The starting design is a 79-residue minibinder, rich in acidic residues, with a long run of aspartates following a hydrophobic stretch. Its target is an aspartyl/asparaginyl beta-hydroxylase from Planctomycetota, and at the outset it has no well-defined position on that protein.

Target sequence: MPALRELANRWYRRGVGDAARPVVHRIEAVCPALRTLETPENFDAIRSELLALLPHRKGIPKYHDLDPGRGHLSSEADGDASWRVFMLYAMGAKPAENRARCPRTCELVEAIPDLFQAFFSILEPHKSVPPHEGPYAGYLRYHLPLVVPTDKPPRMRIRDHWHTWREGEGLLFDDHWEHEVENHSDQVRVVLIVDILRPLPWLRDRVNRLVTRTLLRRRYGQRIAQGKQPDL

Starting binder sequence: ESEFEEAIEFFAILLAIILEALDDDDDDDDDDDLVIEDIKEALDEESFISDYKASNLSDSEKKEVMKYKKSIKKLLKSL

A model of the two together, with the target as the first chain:
């Protein structure tokens, strides 16, 4: 699987012009449906469901519980500061317990065309994420900031672009570029992540859809929905 | 990168997907059938056929692409 994933990643990058790939994408040009998540009604519904989870966030899996090969990105070496992931949808798989707690959020994200995965991304206070690249070039990542610290606002670097989150203001970006998160805040940061299939030329688009609905769904989506560790 | 090279790479990647699906230790036979059927559908989609006809491929290159398509479909039929 890793060799096939890396072959596909190289092929996708050649199809879109590897060195010329945008860091940030225009939502209206790529997936205007993402803007529906930012309306006041929908944002309030999503945020309310997240806020109900936060008192119990210690029960939400840490990132390294889902991907043990990436433990250095996780909080285990950093004590109680951790990166937690509350999965809602993964490549066709729908975790029943998590969905039951966030029915409106799940309804809204599942209406997004070409949905790849969706989850709440929770950074505990003081948890930074070191430089890394997203593992699959076949998706673009959307952040909808739900809870943004005000004391020392966290920021994200994507290649040479620095971004500071503002609640309710979505960002669509290329997760396959090297990126990191700097967080020195005493407060929790939460974004809703919605990943969508990357627009790709003709035959590359067909491969991406096939890989996603067959191999990635079997290896990652179903394991995540069952609470098993991903094999990325 | 030429359209012919892209088409050849597409079939090589399809073959790699088929082989990966067949060798997966966690295989569900129903999942393998879904992968095979999805590949069959991708090869016969109207949009694929339309793009192929509209391509800048020479007649000689079109014949080669069709040979690869037929070989993959023959493989899928034997599974």

All structures and binding effects described here are computed, and none has been measured. Each design is made from the parent, meaning the best design so far. Residues belong to the binder unless identified as the target's.

## Design 1: E3D

E3 sits in helix 1 and has no assignable contacts, since the starting pose is uncertain. With E3D, computed binding goes up, and this design becomes the parent. The binder now takes a defined pose in which D3 grazes target W202. The mutation keeps the charge and shortens the side chain by one methylene, but so light a contact does not explain the gain.

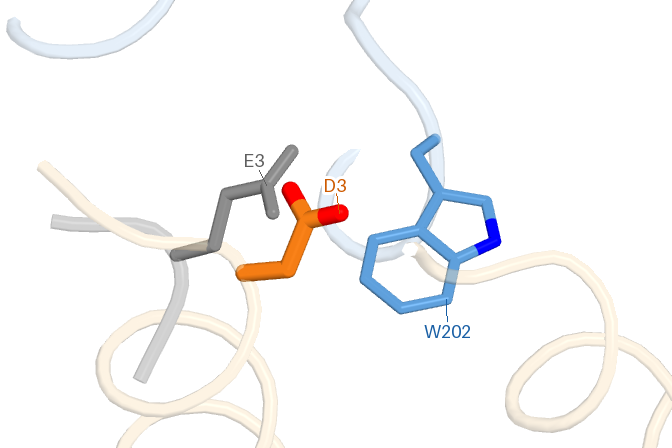
E3D beside target W202, with the old side chain in gray, the new one in orange and the target in blue. Throughout, dashed lines are the polar contacts of just the one model drawn; the description keeps to bonds found in a majority of the models.

## Design 2: E1M and E6S

E1, at the N-terminus, forms salt bridges with target R14 and R204. E6, in helix 1, rests against target W202 and L203 and hydrogen bonds to the latter's backbone. The double mutant scores below the parent and is dropped. Its pose is uncertain. Removing acids near an arginine-rich surface may be the cause, though this design cannot separate the two mutations.

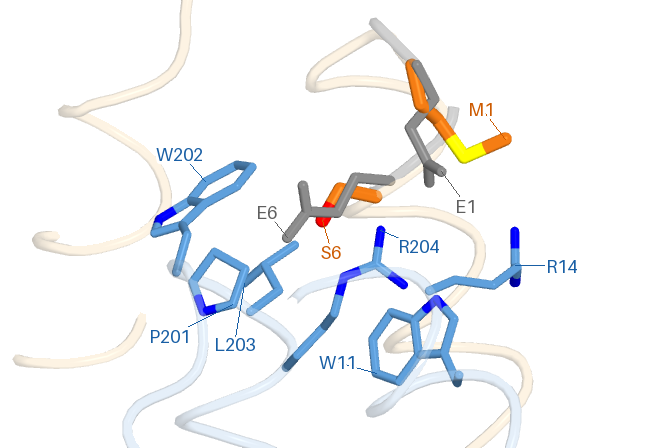
E1M and E6S laid onto the parent's pose, with target W11, R14, W202, L203 and R204.

## Design 3: E6S

E6S now comes alone, replacing the glutamate that lies against target W202 and L203. Computed binding goes down sharply, and the parent stays. The binder can no longer be placed reliably. Serine is short and neutral, so in this pose it probably cannot supply the reach and packing of glutamate.

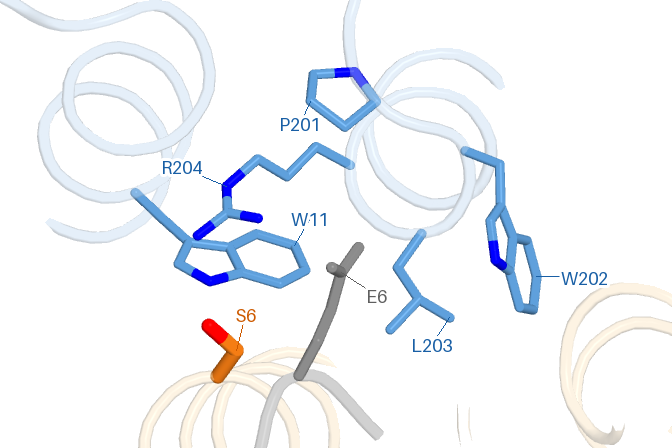
E6S with target W11, P201, W202, L203 and R204.

## Design 4: A16Q and L79N

A16, in helix 1, brushes target L4, while the C-terminal L79 has no lasting contact with the target. Together the mutations are predicted to weaken binding and are not kept. No clear pose emerges. Both put a polar amide in place of a nonpolar side chain, and the loss cannot be assigned to either.

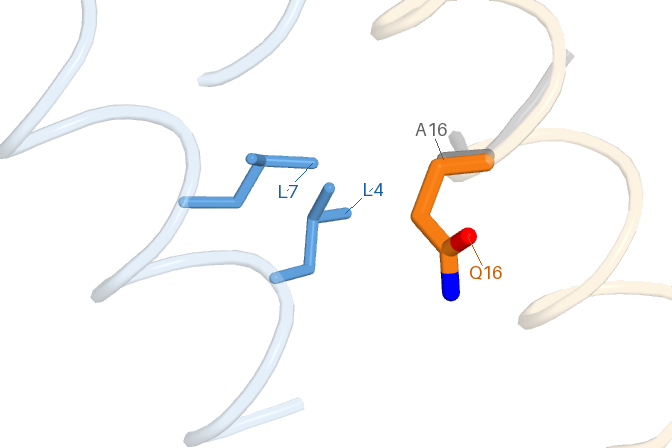
A16Q with target L4 and L7.

## Design 5: E1M

E1M alone replaces the glutamate that pairs with target R14 and R204. The design scores below the parent and is set aside. Its placement is unresolved, but methionine cannot form salt bridges, which suggests that the terminal charge helps hold this parent in position.

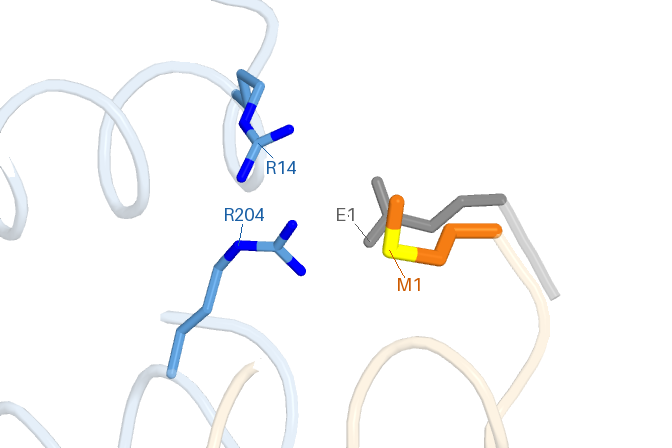
E1M with target R14 and R204.

## Design 6: E9V

E9, in helix 1, leans against target W11, hydrogen bonds to it and forms a salt bridge with target R14. E9V is predicted to weaken binding greatly, so the parent stands. The mutant has no dependable pose. Valine offers neither charge nor side-chain hydrogen bonding, and its beta-branched shape suits helices poorly; any of these could contribute.

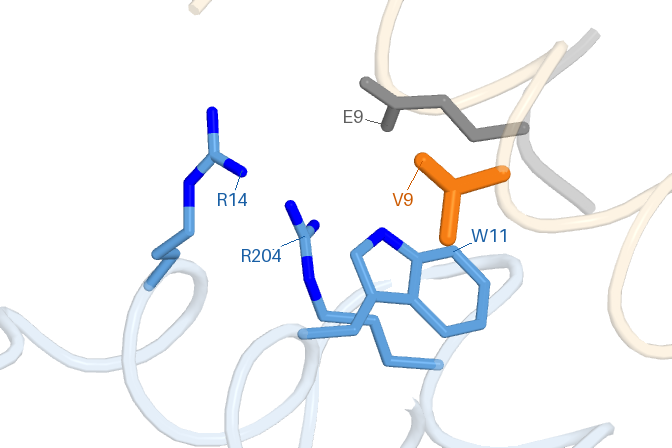
E9V with target W11, R14 and R204.

## Design 7: E6S, V35I, D51E and S55E

E6 contacts target W202 and L203, and V35 in helix 2 lies against target T214, L215 and R218. D51 in helix 3 makes a backbone hydrogen bond to target W202 and a salt bridge with target R206. The loop residue S55 also rests on target W202. Computed binding goes down, and all four mutations are discarded. The pose is undefined. E6S is a plausible cause, given its effect alone, but the others are not isolated.

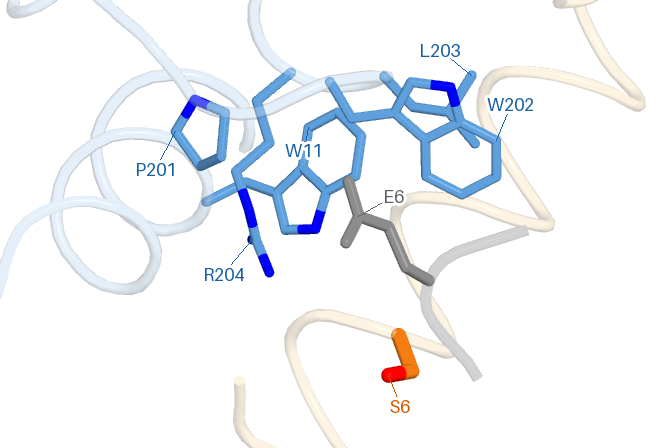
E6S laid onto the parent's pose, with target W11, W202, L203 and R204.

## Design 8: D31E

D31, in helix 2, makes only glancing contact with target R218 and Q222. Lengthening it to glutamate scores below the parent, which is retained. The mutant does not settle into a clear pose. With charge unchanged, side-chain length or local backbone preference may matter, but the contacts offer no explanation.

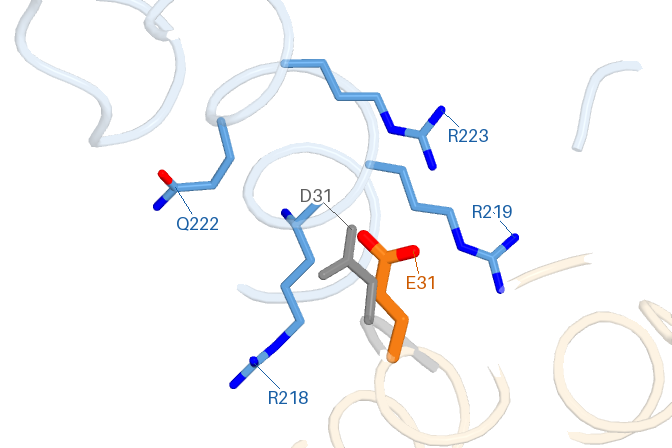
D31E with target R218, R219, Q222 and R223.

## Design 9: E6S and S47V

E6S again replaces the contact with target W202 and L203. S47V changes a helix 3 serine with no consistent partner on the target. The pair is predicted to weaken binding and is not carried forward. No new contacts can be assigned, though the direction agrees with E6S alone.

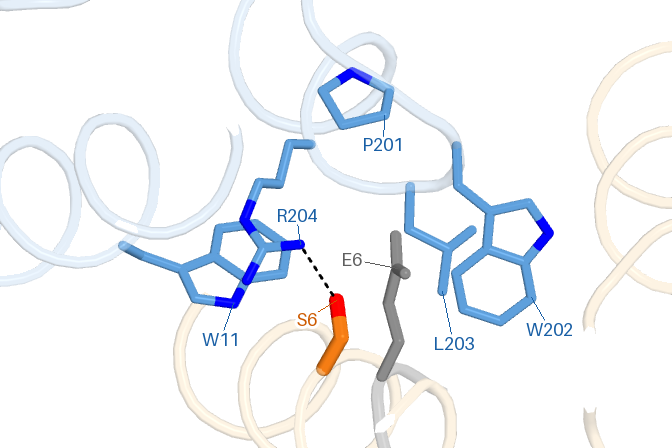
E6S among target W11, P201, W202, L203 and R204.

## Design 10: S47V

S47V comes by itself, at a position that does not regularly touch the target in this parent. Computed binding goes down, and serine stays. The pose becomes uncertain, and no lost S47 contact accounts for that. An effect on the local shape of helix 3 is possible.

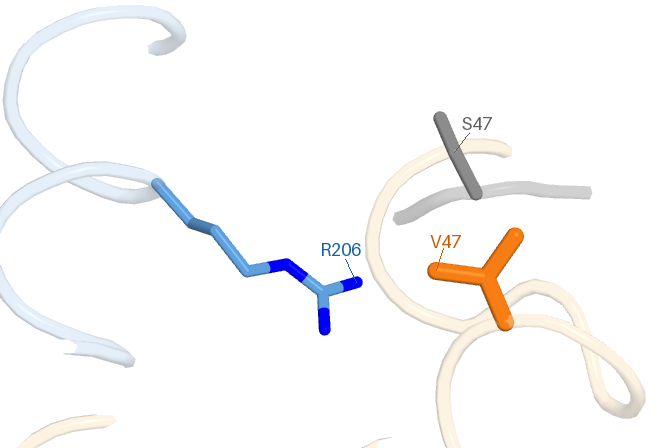
S47V with target R206.

## Design 11: E6S, E9L, D31F and D38E

In helix 1, E6 contacts target W202 and L203, and E9 contacts target W11 and R14. In helix 2, D31 skims target R218 and Q222, while D38 lies against target T214 and pairs with target R218. The design scores about level with the parent and does not replace it.

The binder shifts. S6 now rests on target W11, L9 on target L7 and W11, and F31 on target T214 and R218. E38 meets target L210 and forms a salt bridge with target R213, and D24 gains one with target R218. Meanwhile, I17 loses target L4 and V211, and E20 loses its hydrogen bond to the backbone of target M1. The new contacts appear to offset the losses, so the cost of removing the acids at 6 and 9 probably depends on context.

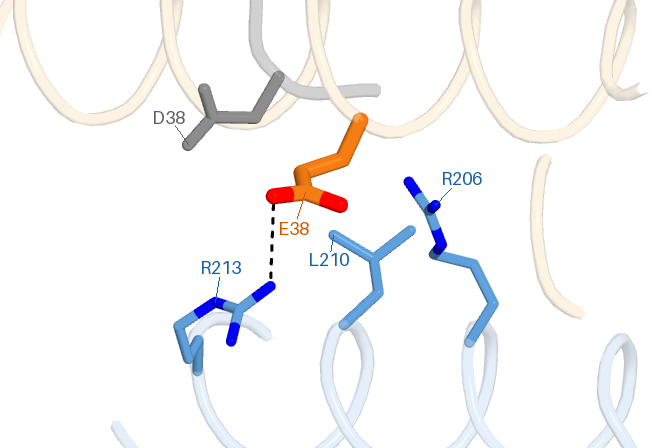
D38E with target R206, L210 and R213, the parent laid onto the new pose.

## Design 12: E6D, D32T, V35I and A42V

E6 sits against target W202 and L203. The other positions are in helix 2: D32 pairs with target R219, V35 contacts target T214, L215 and R218, and A42 just reaches target L210 and R213. This combination scores above the parent, and all four mutations carry forward.

The pose moves, with D6 hydrogen bonding to target W11 through both backbone and side chain and forming salt bridges with target R14 and R204. T32 grazes target R218, I35 lies against target T214, and V42 meets target R206. E9 trades target W11 for contact with target L7 and a salt bridge with target R10, while I13 leaves target V207 and gains target A8. The polar network around D6 is a plausible contributor, but no single mutation can be credited.

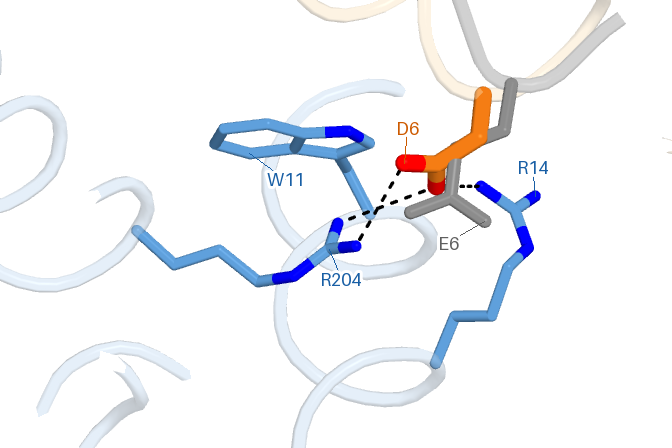
E6D with target W11, R14 and R204, the earlier binder laid onto the new pose.

## Design 13: V42I

V42, in helix 2, rests against target R206. Extending it to isoleucine is predicted to strengthen binding, giving a new parent. I42 keeps the same partner, and the contacts change in helix 1. I17 gains target L4 and L215 while leaving target T214. E20 gains a hydrogen bond to the backbone of target M1 and loses its backbone bond to target R218, and D6 loses its backbone bond to target W11. The larger side chain may fit the arginine's aliphatic stem better and subtly reseat the binder.

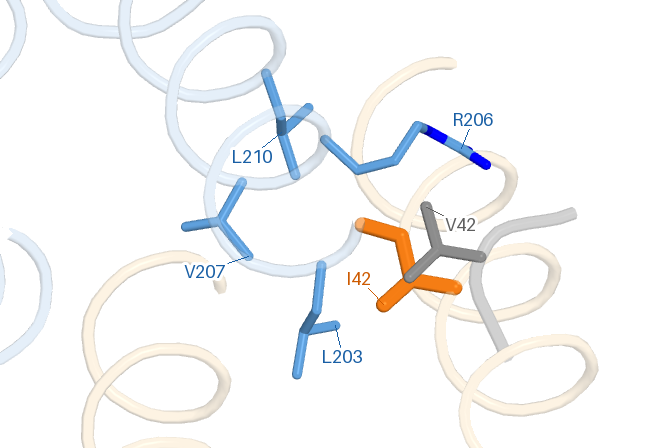
V42I with target L203, R206, V207 and L210.

## Design 14: A16Q and D31F

In this parent, A16 lies against target L4, and D31 forms salt bridges with target R217 and R218. Computed binding goes up, and both mutations are kept. Q16 spreads across target A3, L4 and L7, while F31 lies on target T214 and R218. Broader packing seems to outweigh the lost salt bridges, though each mutation's share is unknown. Both appear in earlier designs that are not kept, with different companions and a different parent.

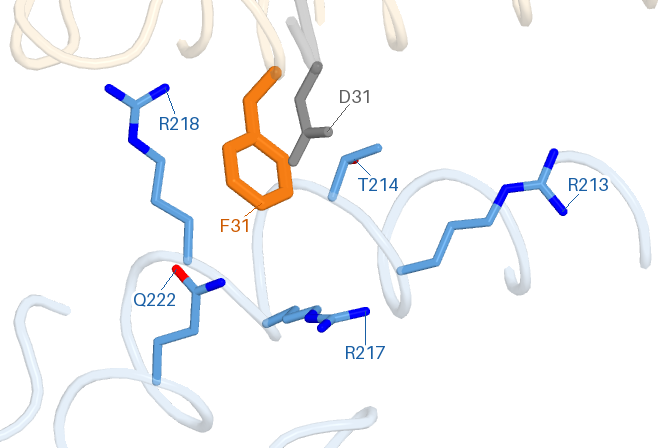
D31F with target R213, T214, R217, R218 and Q222.

## Design 15: E45I

E45, in the loop after helix 2, touches target W202 and forms a salt bridge with target R206. E45I scores below the parent and is dropped. I45 still contacts target W202, and D38 picks up a salt bridge with target R206. That substitute pairing apparently does not make up for the charge lost at 45.

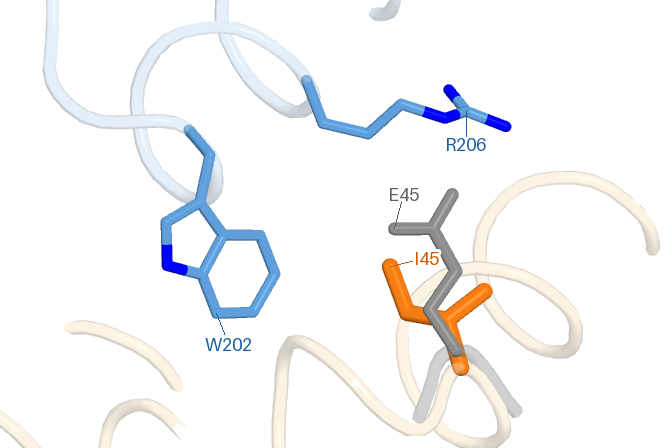
E45I with target W202 and R206.

## Design 16: E9V and D38A

E9 pairs with target R10 and R14, while D38 rests on target L210 and pairs with target R213. Computed binding goes down steeply, and the parent stays. V9 contacts target L7 and W11, but A38 scarcely reaches target L210 and R213. D6 also loses a hydrogen bond to target W11, and I17 loses target L4 and V211. Removing salt bridges from both helices probably loosens the wider interface. This agrees with design 6, although the part played by D38A is not isolated.

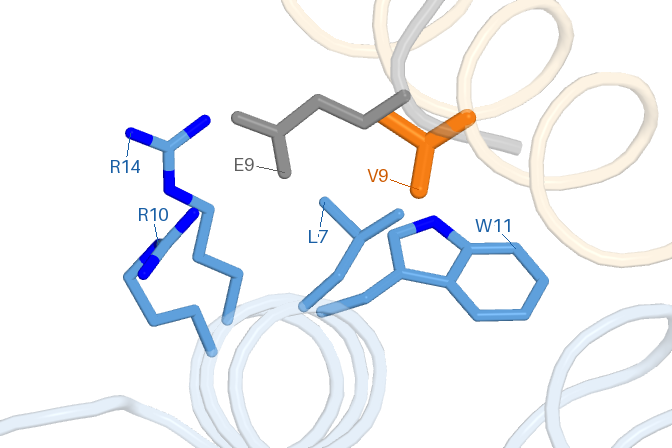
E9V with target L7, R10, W11 and R14.

## Design 17: D28S

D28, in the acidic loop, makes faint contact with target R218. D28S leaves computed binding about unchanged and is not adopted. S28 has no persistent target contact, while neighboring D29 gains a salt bridge with target R218. The loop seems to have enough acids to spare this one.

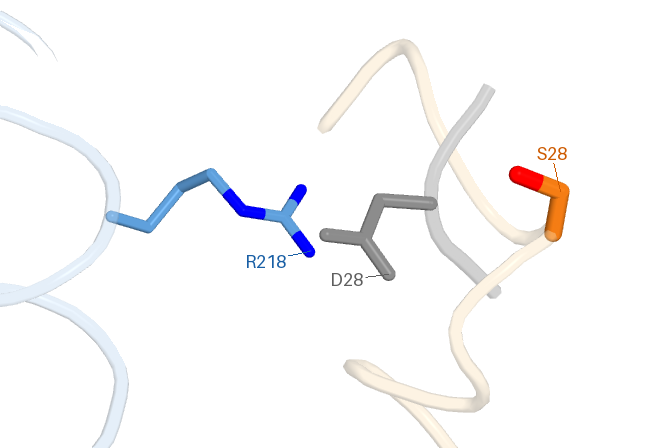
D28S with target R218.

## The final design and what the target favors

The best design overall is design 14, which carries E3D, E6D, A16Q, D31F, D32T, V35I and A42I. It scores far above the start, and its interface is predicted with confidence.

Final binder sequence: ESDFEDAIEFFAILLQIILEALDDDDDDDDFTDLIIEDIKEILDEESFISDYKASNLSDSEKKEVMKYKKSIKKLLKSL

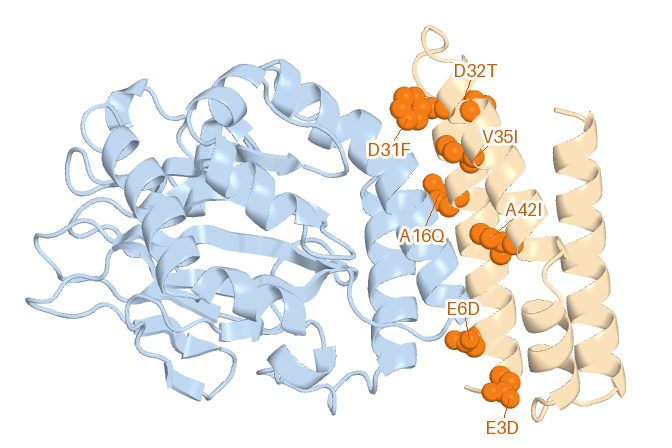
The final complex, with the target in pale blue, the binder in pale orange and side chains that differ from the start as orange spheres.

The predictions favor a binder that covers the target's hydrophobic helical surface and places acids beside the surrounding arginines. In helix 1, F10 contacts target W11, L203 and V207; I13 contacts target L7, A8 and W11; and I17 contacts target L4, L210, V211 and L215. These nonpolar positions are never mutated, so their importance is inferred from the model. Q16, F31, I35 and I42 extend the packing with larger side chains than the start's, though only isoleucine over valine at 42 is supported in isolation. S47, F48 and D51 gather around target W202.

Among the acids, D6 pairs with target R14 and R204, and E9 with target R10 and R14. E20 pairs with target R219, D24 with target R218, D38 with target R213, and E45 with target R206.

The predictions favor keeping these charges and avoiding valine at 9, isoleucine at 45 and serine at 6 without compensating changes. In the earlier pose they also prefer aspartate at 3 and disfavor methionine at 1, glutamate at 31 and valine at 47. Charge appears dispensable at 28, where a neighboring acid can step in, and at 31, where an aromatic ring supplies packing against the target instead.